The target is a bromo domain-containing protein from Mucochytrium quahogii.

Target sequence: MKIGGRGSSSSNKRLRIKMNDFDDPASKKKRVGGDIDASDTLAKANYEQSRLEQVLEEAVDKLTRCKFPNAPFKHSGYPFGNPFAVRLERHGNVVPDEYFDVIKDPCDLAKIKERVRTGYYTSFKMFETDVKLIIKNSYDFHQGPTLMAKLTKHFENFSKNVLGSAKSKLLSQK

Starting binder sequence: MSAEEEAEEFIQDIIDNDGRLTVKGRTRKFTGDELDQLYLQVVTYLERGLTKEEILDKLSKYFPR

Modelled complex:
Amino acid sequence: MKIGGRGSSSSNKRLRIKMNDFDDPASKKKRVGGDIDASDTLAKANYEQSRLEQVLEEAVDKLTRCKFPNAPFKHSGYPFGNPFAVRLERHGNVVPDEYFDVIKDPCDLAKIKERVRTGYYTSFKMFETDVKLIIKNSYDFHQGPTLMAKLTKHFENFSKNVLGSAKSKLLSQK
Amino acid sequence: MSAEEEAEEFIQDIIDNDGRLTVKGRTRKFTGDELDQLYLQVVTYLERGLTKEEILDKLSKYFPR
């Protein structure tokens, strides 16, 4: 069972019914609906978050495995040839040095994976925004008919399918 | 020759030299995964009109001493 950055599973073990020690026939315990309602609300919220994280983990794994037909990544094996899955670092081999001077909010799939794992995303929209940020940054930096612009177009089209499927799963499972 | 073809030759020269690239007396050895990433970076530089010498200079900044 995967752990979506919350450590513990989604179960909630609150005891609502106290042990009876019924020797006093006049003694009755009043049921407190507010405590039950609050416990049920928390359990539902934890379930919803756990479900979100499971869907997002599947989505980011699919995005990472995106294959680039006709791509020139001949020196690595599939599926590890996705340029958008490599962590962006200054002084790395993925982008020119000036990338970090032009792109103020760098993002990559390694960063998004970390965010899924640590529970950073509390909505599908936050996840979708970060995926689209990868694409926007790539277009902003790689203008014109460049190799990276072509790879970016392919990833964009693929990501639309993955994001649409993930969103549909979340909506249909409410 | 296209930027992609030039970058492929650049990478092949490193492969032919046991994965090693020497610039100004400093040498770095690249793994296969590193060569794939370097290819993309070299294509980007070539597309911007940098010469091979300029590209080597930029790459060597972070080579071990």

All structures and binding effects below were computed rather than measured, and would need confirming by experiment.

In the first round, the binder swap L40I was predicted to be about neutral for binding. On the binder's second helix, L40 had rested against target F73, P83 and M148. Isoleucine, similarly hydrophobic, kept F73 and M148 but not P83, while binder D33 picked up target S76. The starting sequence remained the working design.

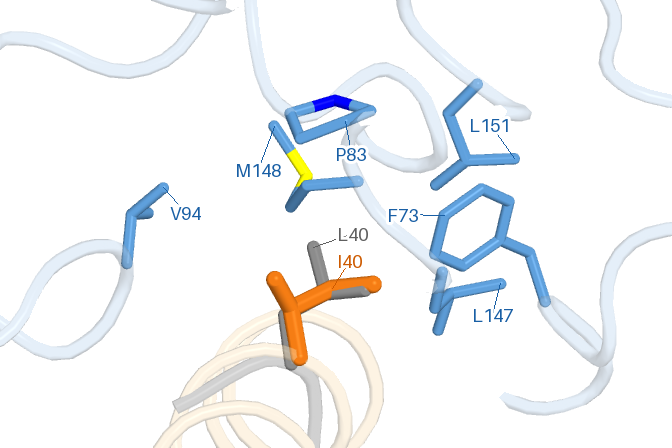
L40I, with the old side chain in gray, the new one in orange and target residues, including F73, P83 and M148, in blue. In every panel, a dashed line is a polar contact in that particular model; a bond that most other predictions lack is treated as absent in the text.

Relative to the working design, E4D/Q37L made a poorer predicted binder. E4, on the first helix, had touched target L147, and Q37, on the second, had met target V86, N93 and V94. The variant could not be placed reliably on the target, leaving the cause unclear.

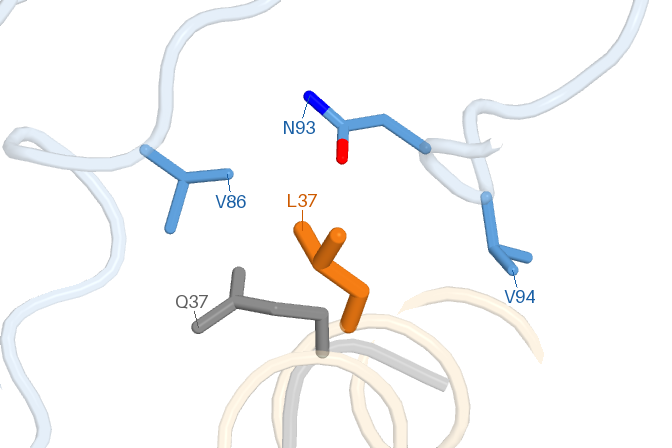
Q37L beside target V86, N93 and V94.

Predicted binding was impaired in the L38M/R48K variant. On the second helix, L38 had only grazed target N93, whereas R48 had formed a salt bridge with target E98 and leaned on F141. Lysine keeps the charge but lacks arginine's broad, flat tip, which may have mattered, though no dependable pose emerged to show it.

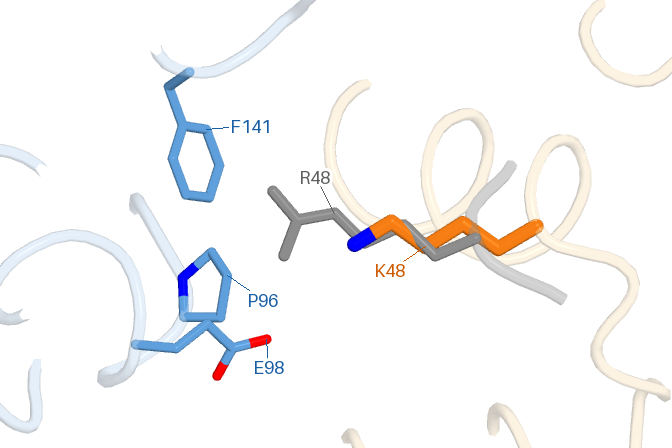
R48K beside target P96, E98 and F141.

The R28I/L46Y variant, built from the working design, was modelled as the weaker binder. R28, on the second strand, had brushed target N93, and L46, on the second helix, had no lasting partner. The variant's placement was uncertain, and such sparse contacts did not explain the loss.

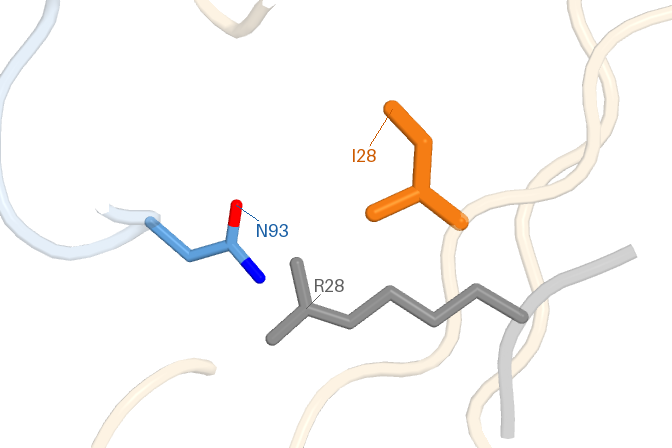
R28I beside target N93.

With Q37W/Q41L, the computed interface was far better, and this variant became the working design. Tryptophan at 37 kept target V86 and V94 while letting go of N93. Leucine at 41, one helical turn along, gave up target N93 and a hydrogen bond to the V95 backbone, and lay against V95 and P96. Binder K58 and K61, on the third helix, gained salt bridges to target D97. Nonpolar side chains plausibly suited this valine- and proline-rich loop, but neither swap could be credited alone.

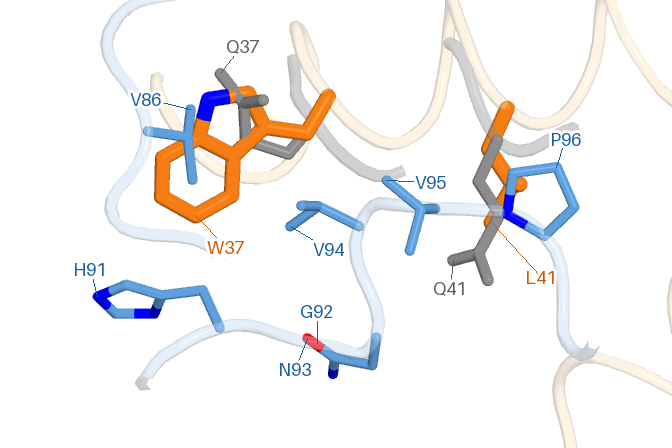
Q37W/Q41L among target V86, N93, V94, V95 and P96.

According to the model, E9I/D36S probably lowered affinity. Position 9, on the first helix, had no regular contact before or after. D36, on the second, had touched target F73 and hydrogen-bonded to H75, whereas serine sat by F80, G81 and P83 in a shifted pose. The binder gained contacts with target Y78, but its E47 lost a hydrogen bond to the backbone of target L147, perhaps a poor trade.

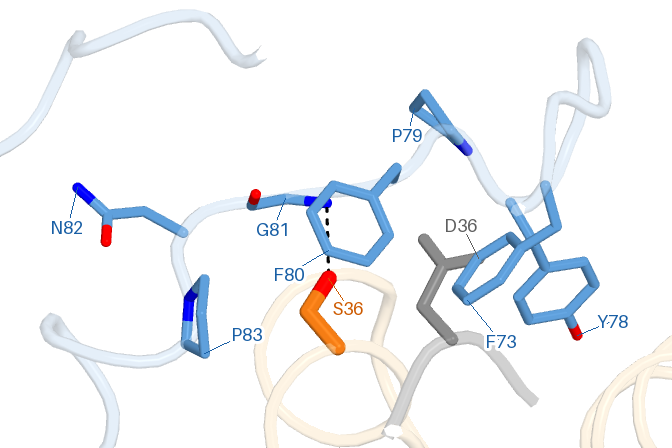
D36S near target F73, F80, G81 and P83.

E8Q/L41I was predicted to be strongly unfavorable for binding. On the first helix, Q8 newly reached target F73, while I41 added target V94 to V95 and P96. Elsewhere, binder K58 lost its salt bridge to target D97, and binder D36 its packing against target H75. Those losses may have outweighed the local gains, so it pays to look beyond the swapped residues.

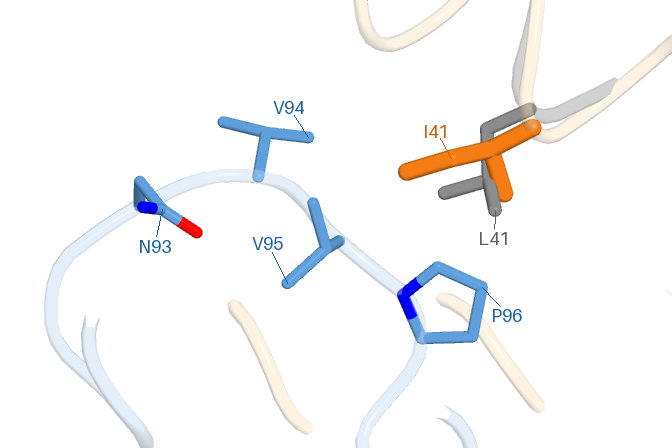
L41I beside target V94, V95 and P96.

Compared with the working design, V43F/R48E gave a far poorer binder in the prediction. V43, on the second helix, had contacted target L147, and R48 had met target P96 and paired with E98. No trustworthy pose was found. Glutamate could have repelled target E98, or phenylalanine could have crowded L147.

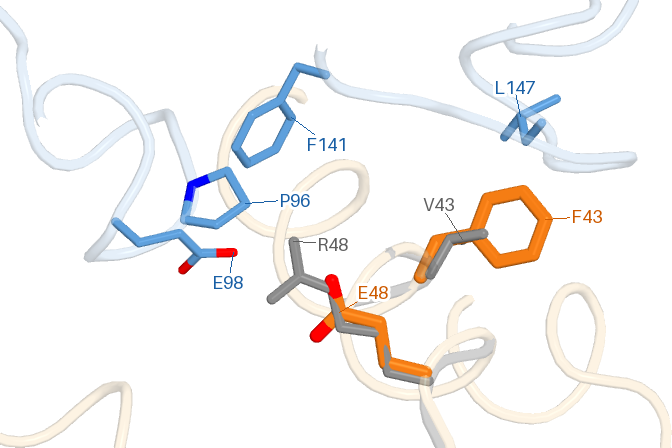
V43F/R48E overlaid on the earlier design's pose, with target P96, E98, F141 and L147.

Modelled binding was severely impaired for D36T/R48M. The pose moved, and T36 left target F73 and H75 for F80, G81 and P83, hydrogen-bonding to the G81 backbone. M48 held no stable contact, and binder V43 parted from target L147. Losing the charge pair with target E98 was a plausible contributor.

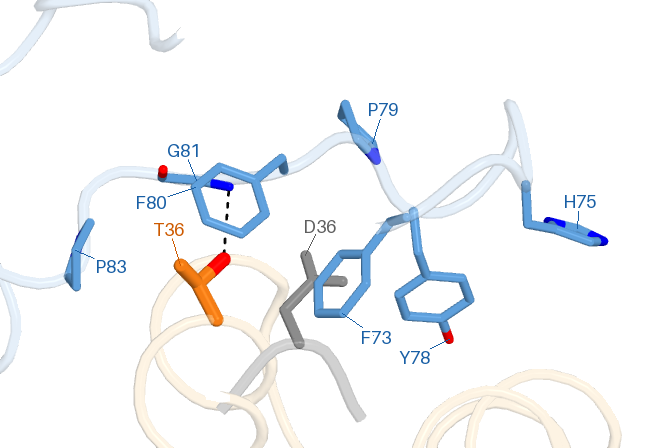
D36T near target F73, H75, F80, G81 and P83.

Made from the same working design, E4Q/I11V was predicted to bind neither appreciably more strongly nor more weakly, and was not kept. Q4 still lay against target L147, suggesting that this contact did not need a charge. On the first helix, the shorter V11 lost touch with target F73 at little apparent cost.

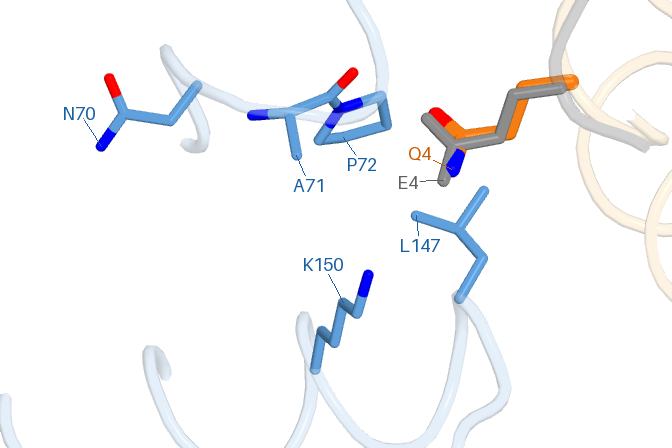
E4Q near target P72, L147 and K150.

For R48V/K61E, the computed interface was far worse than the working design's. The swaps removed the positive charges that had paired with target E98 and D97, and the variant had no reliable placement. These neighboring acidic residues probably favored basic partners and may have repelled the new glutamate.

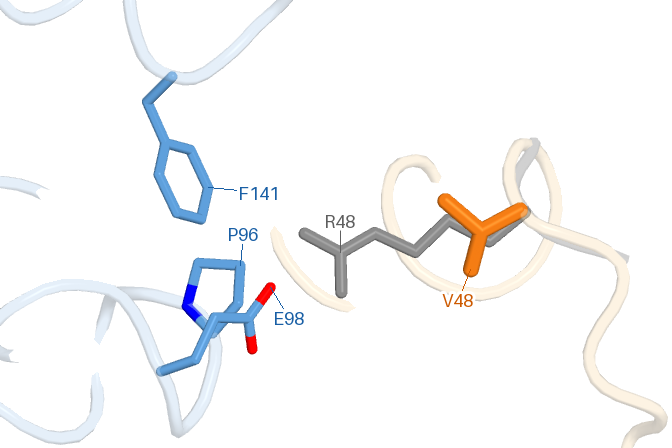
R48V overlaid on the earlier design's pose, with target P96, E98 and F141.

The model indicated that Q12R/D36S probably reduced affinity. Neither residue at 12, on the first helix, engaged the target consistently. S36 again traded target F73 and H75 for F80, G81 and P83 as the binder shifted, and binder L41 and V43 lost target V95 and L147, respectively. Seeing this move with two different companion swaps cast suspicion on D36S without isolating it.

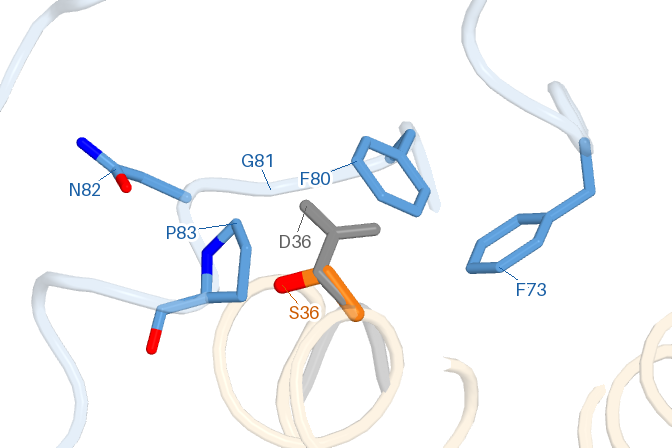
D36S, with the old binder overlaid on the new pose, near target F73, F80, G81 and P83.

L41T was predicted to be favorable for binding and joined the working design. Threonine retained target V95 and P96, added V94 and hydrogen-bonded to the V94 backbone. Its methyl and hydroxyl groups seemed to suit a loop offering both nonpolar side chains and exposed backbone. The isoleucine tried earlier had reached the same residues but had no hydroxyl. The pose also shifted, with binder R28 and W37 gaining hydrogen bonds to the target backbone at G92 and P83, respectively. Packing against target H75 was lost here too, so leaving H75 was not necessarily harmful.

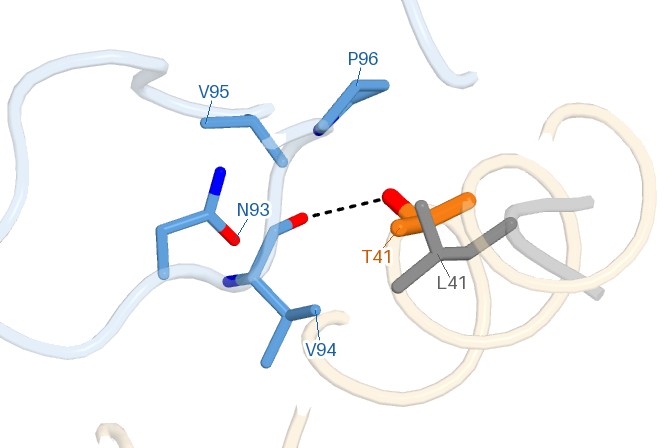
L41T beside target V94, V95 and P96.

Against this new working design, Q12Y/D33N made a better predicted binder, and both swaps were carried forward. Q12 had only skimmed target H75 and S76, whereas tyrosine settled against F73. On the second helix, N33 exchanged a salt bridge with target R90 for contact with V86. Binder L40 also gained target L147. The meeting of two aromatic side chains may have helped, though the swaps were not tested apart.

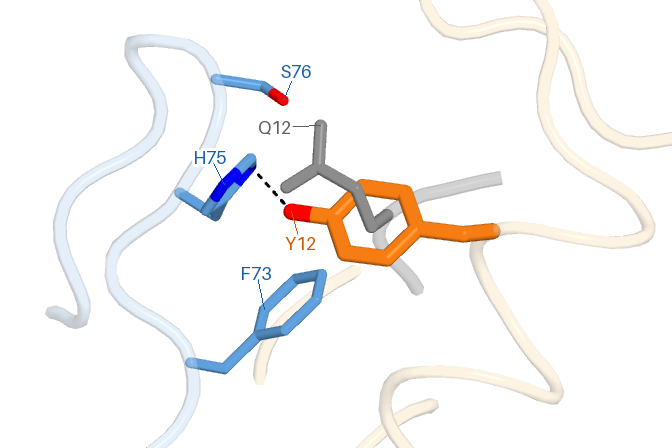
Q12Y near target F73, H75 and S76.

In terms of expected binding, the E4K/R48W variant was impaired. K4 kept target L147 but lost P72. W48 spread over target P96, E98 and F141 but could not form arginine's salt bridge, and the hydrogen bonds from binder R28 to target G92 and from binder Y45 to the target D97 side chain disappeared. The added packing apparently did not repay these losses.

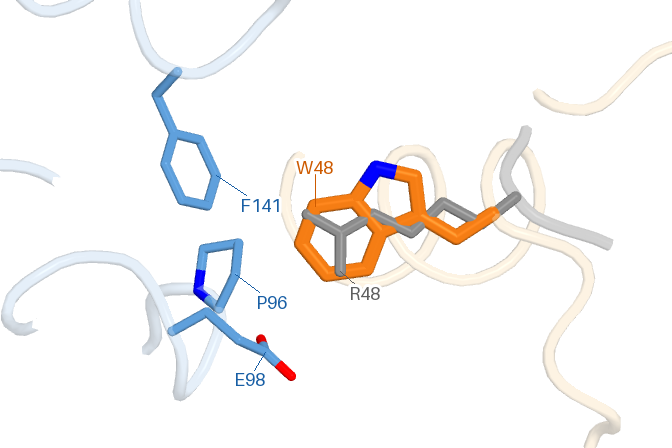
R48W beside target P96, E98 and F141.

Y39M, introduced into the working design, yielded the weaker binder in the model. From the second helix, Y39 had spanned target P72, F73 and L147, while methionine reached only F73. Binder I11 also lost target F73, although binder V43 gained it. A broad, rigid ring probably filled this nonpolar patch better than a flexible chain.

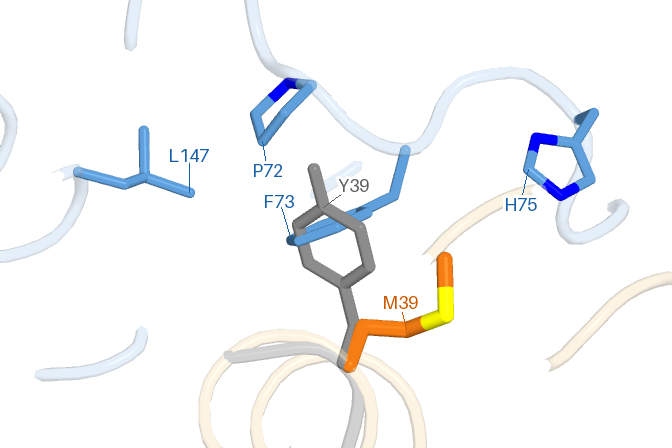
Y39M among target P72, F73, H75 and L147.

The interface computed for I11M/Y12S was far worse than that of the working design. M11 still touched target F73, but the small S12 lost the contact tyrosine had made there, and binder R28 came away from target G92. The result was consistent with a useful role for the ring at 12.

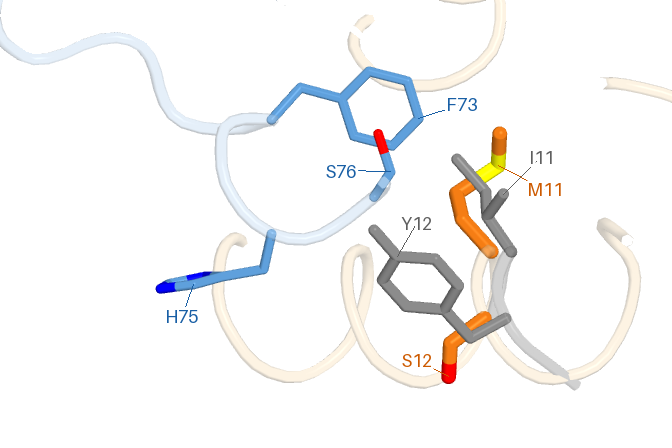
I11M/Y12S near target F73, H75 and S76.

By itself, I11M probably lowered affinity, according to the model. Methionine kept target F73, and binder W37 and L40 gained contacts, but binder R28 again lost target G92 and binder Y39 lost target L147. The longer side chain may have unsettled the surrounding fit. This drop was milder than the previous round's, suggesting that Y12S had carried a cost of its own.

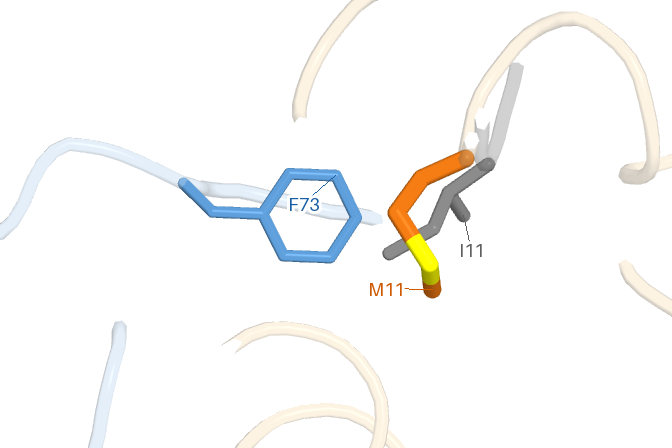
I11M beside target F73.

The best design overall carried Q12Y/D33N/Q37W/Q41T and was predicted to bind far better than the start, with a confidently modelled interface.

Final binder sequence: MSAEEEAEEFIYDIIDNDGRLTVKGRTRKFTGNELDWLYLTVVTYLERGLTKEEILDKLSKYFPR

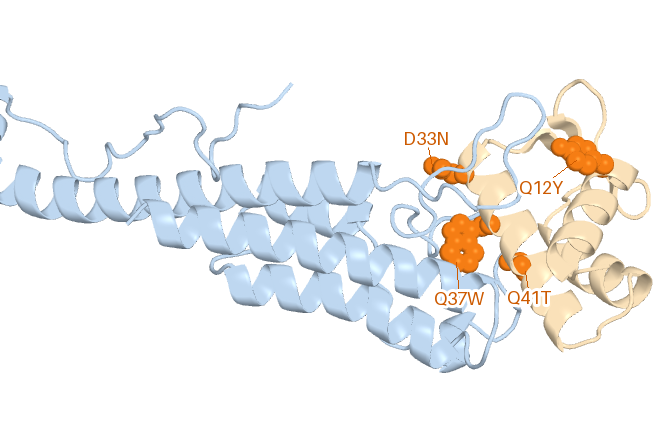
The whole final complex, with the target in pale blue, the binder in pale orange and the side chains that differ from the start as orange spheres.

The predictions favored a binder whose second helix carried most of the interface. That meant a large aromatic at 37 against target P83, V86, L88 and M148, an aliphatic residue at 40 against target M148, and threonine at 41, both packing and hydrogen-bonding along target V94 to P96. Around target F73, they preferred tyrosine at binder positions 12 and 39, and isoleucine over methionine at 11. At the acidic target pair D97 and E98, they favored designs that kept binder R48, K58 and K61.

Single swaps supported the choices at binder positions 11, 39 and 41, whereas W37 and N33 arrived only in pairs. The predictions argued against methionine at 11 or 39, a small residue at 12, and acidic residues facing target D97 and E98. Every variant that replaced binder D36 or R48 also fared worse, although each carried a second swap that may have shared the blame.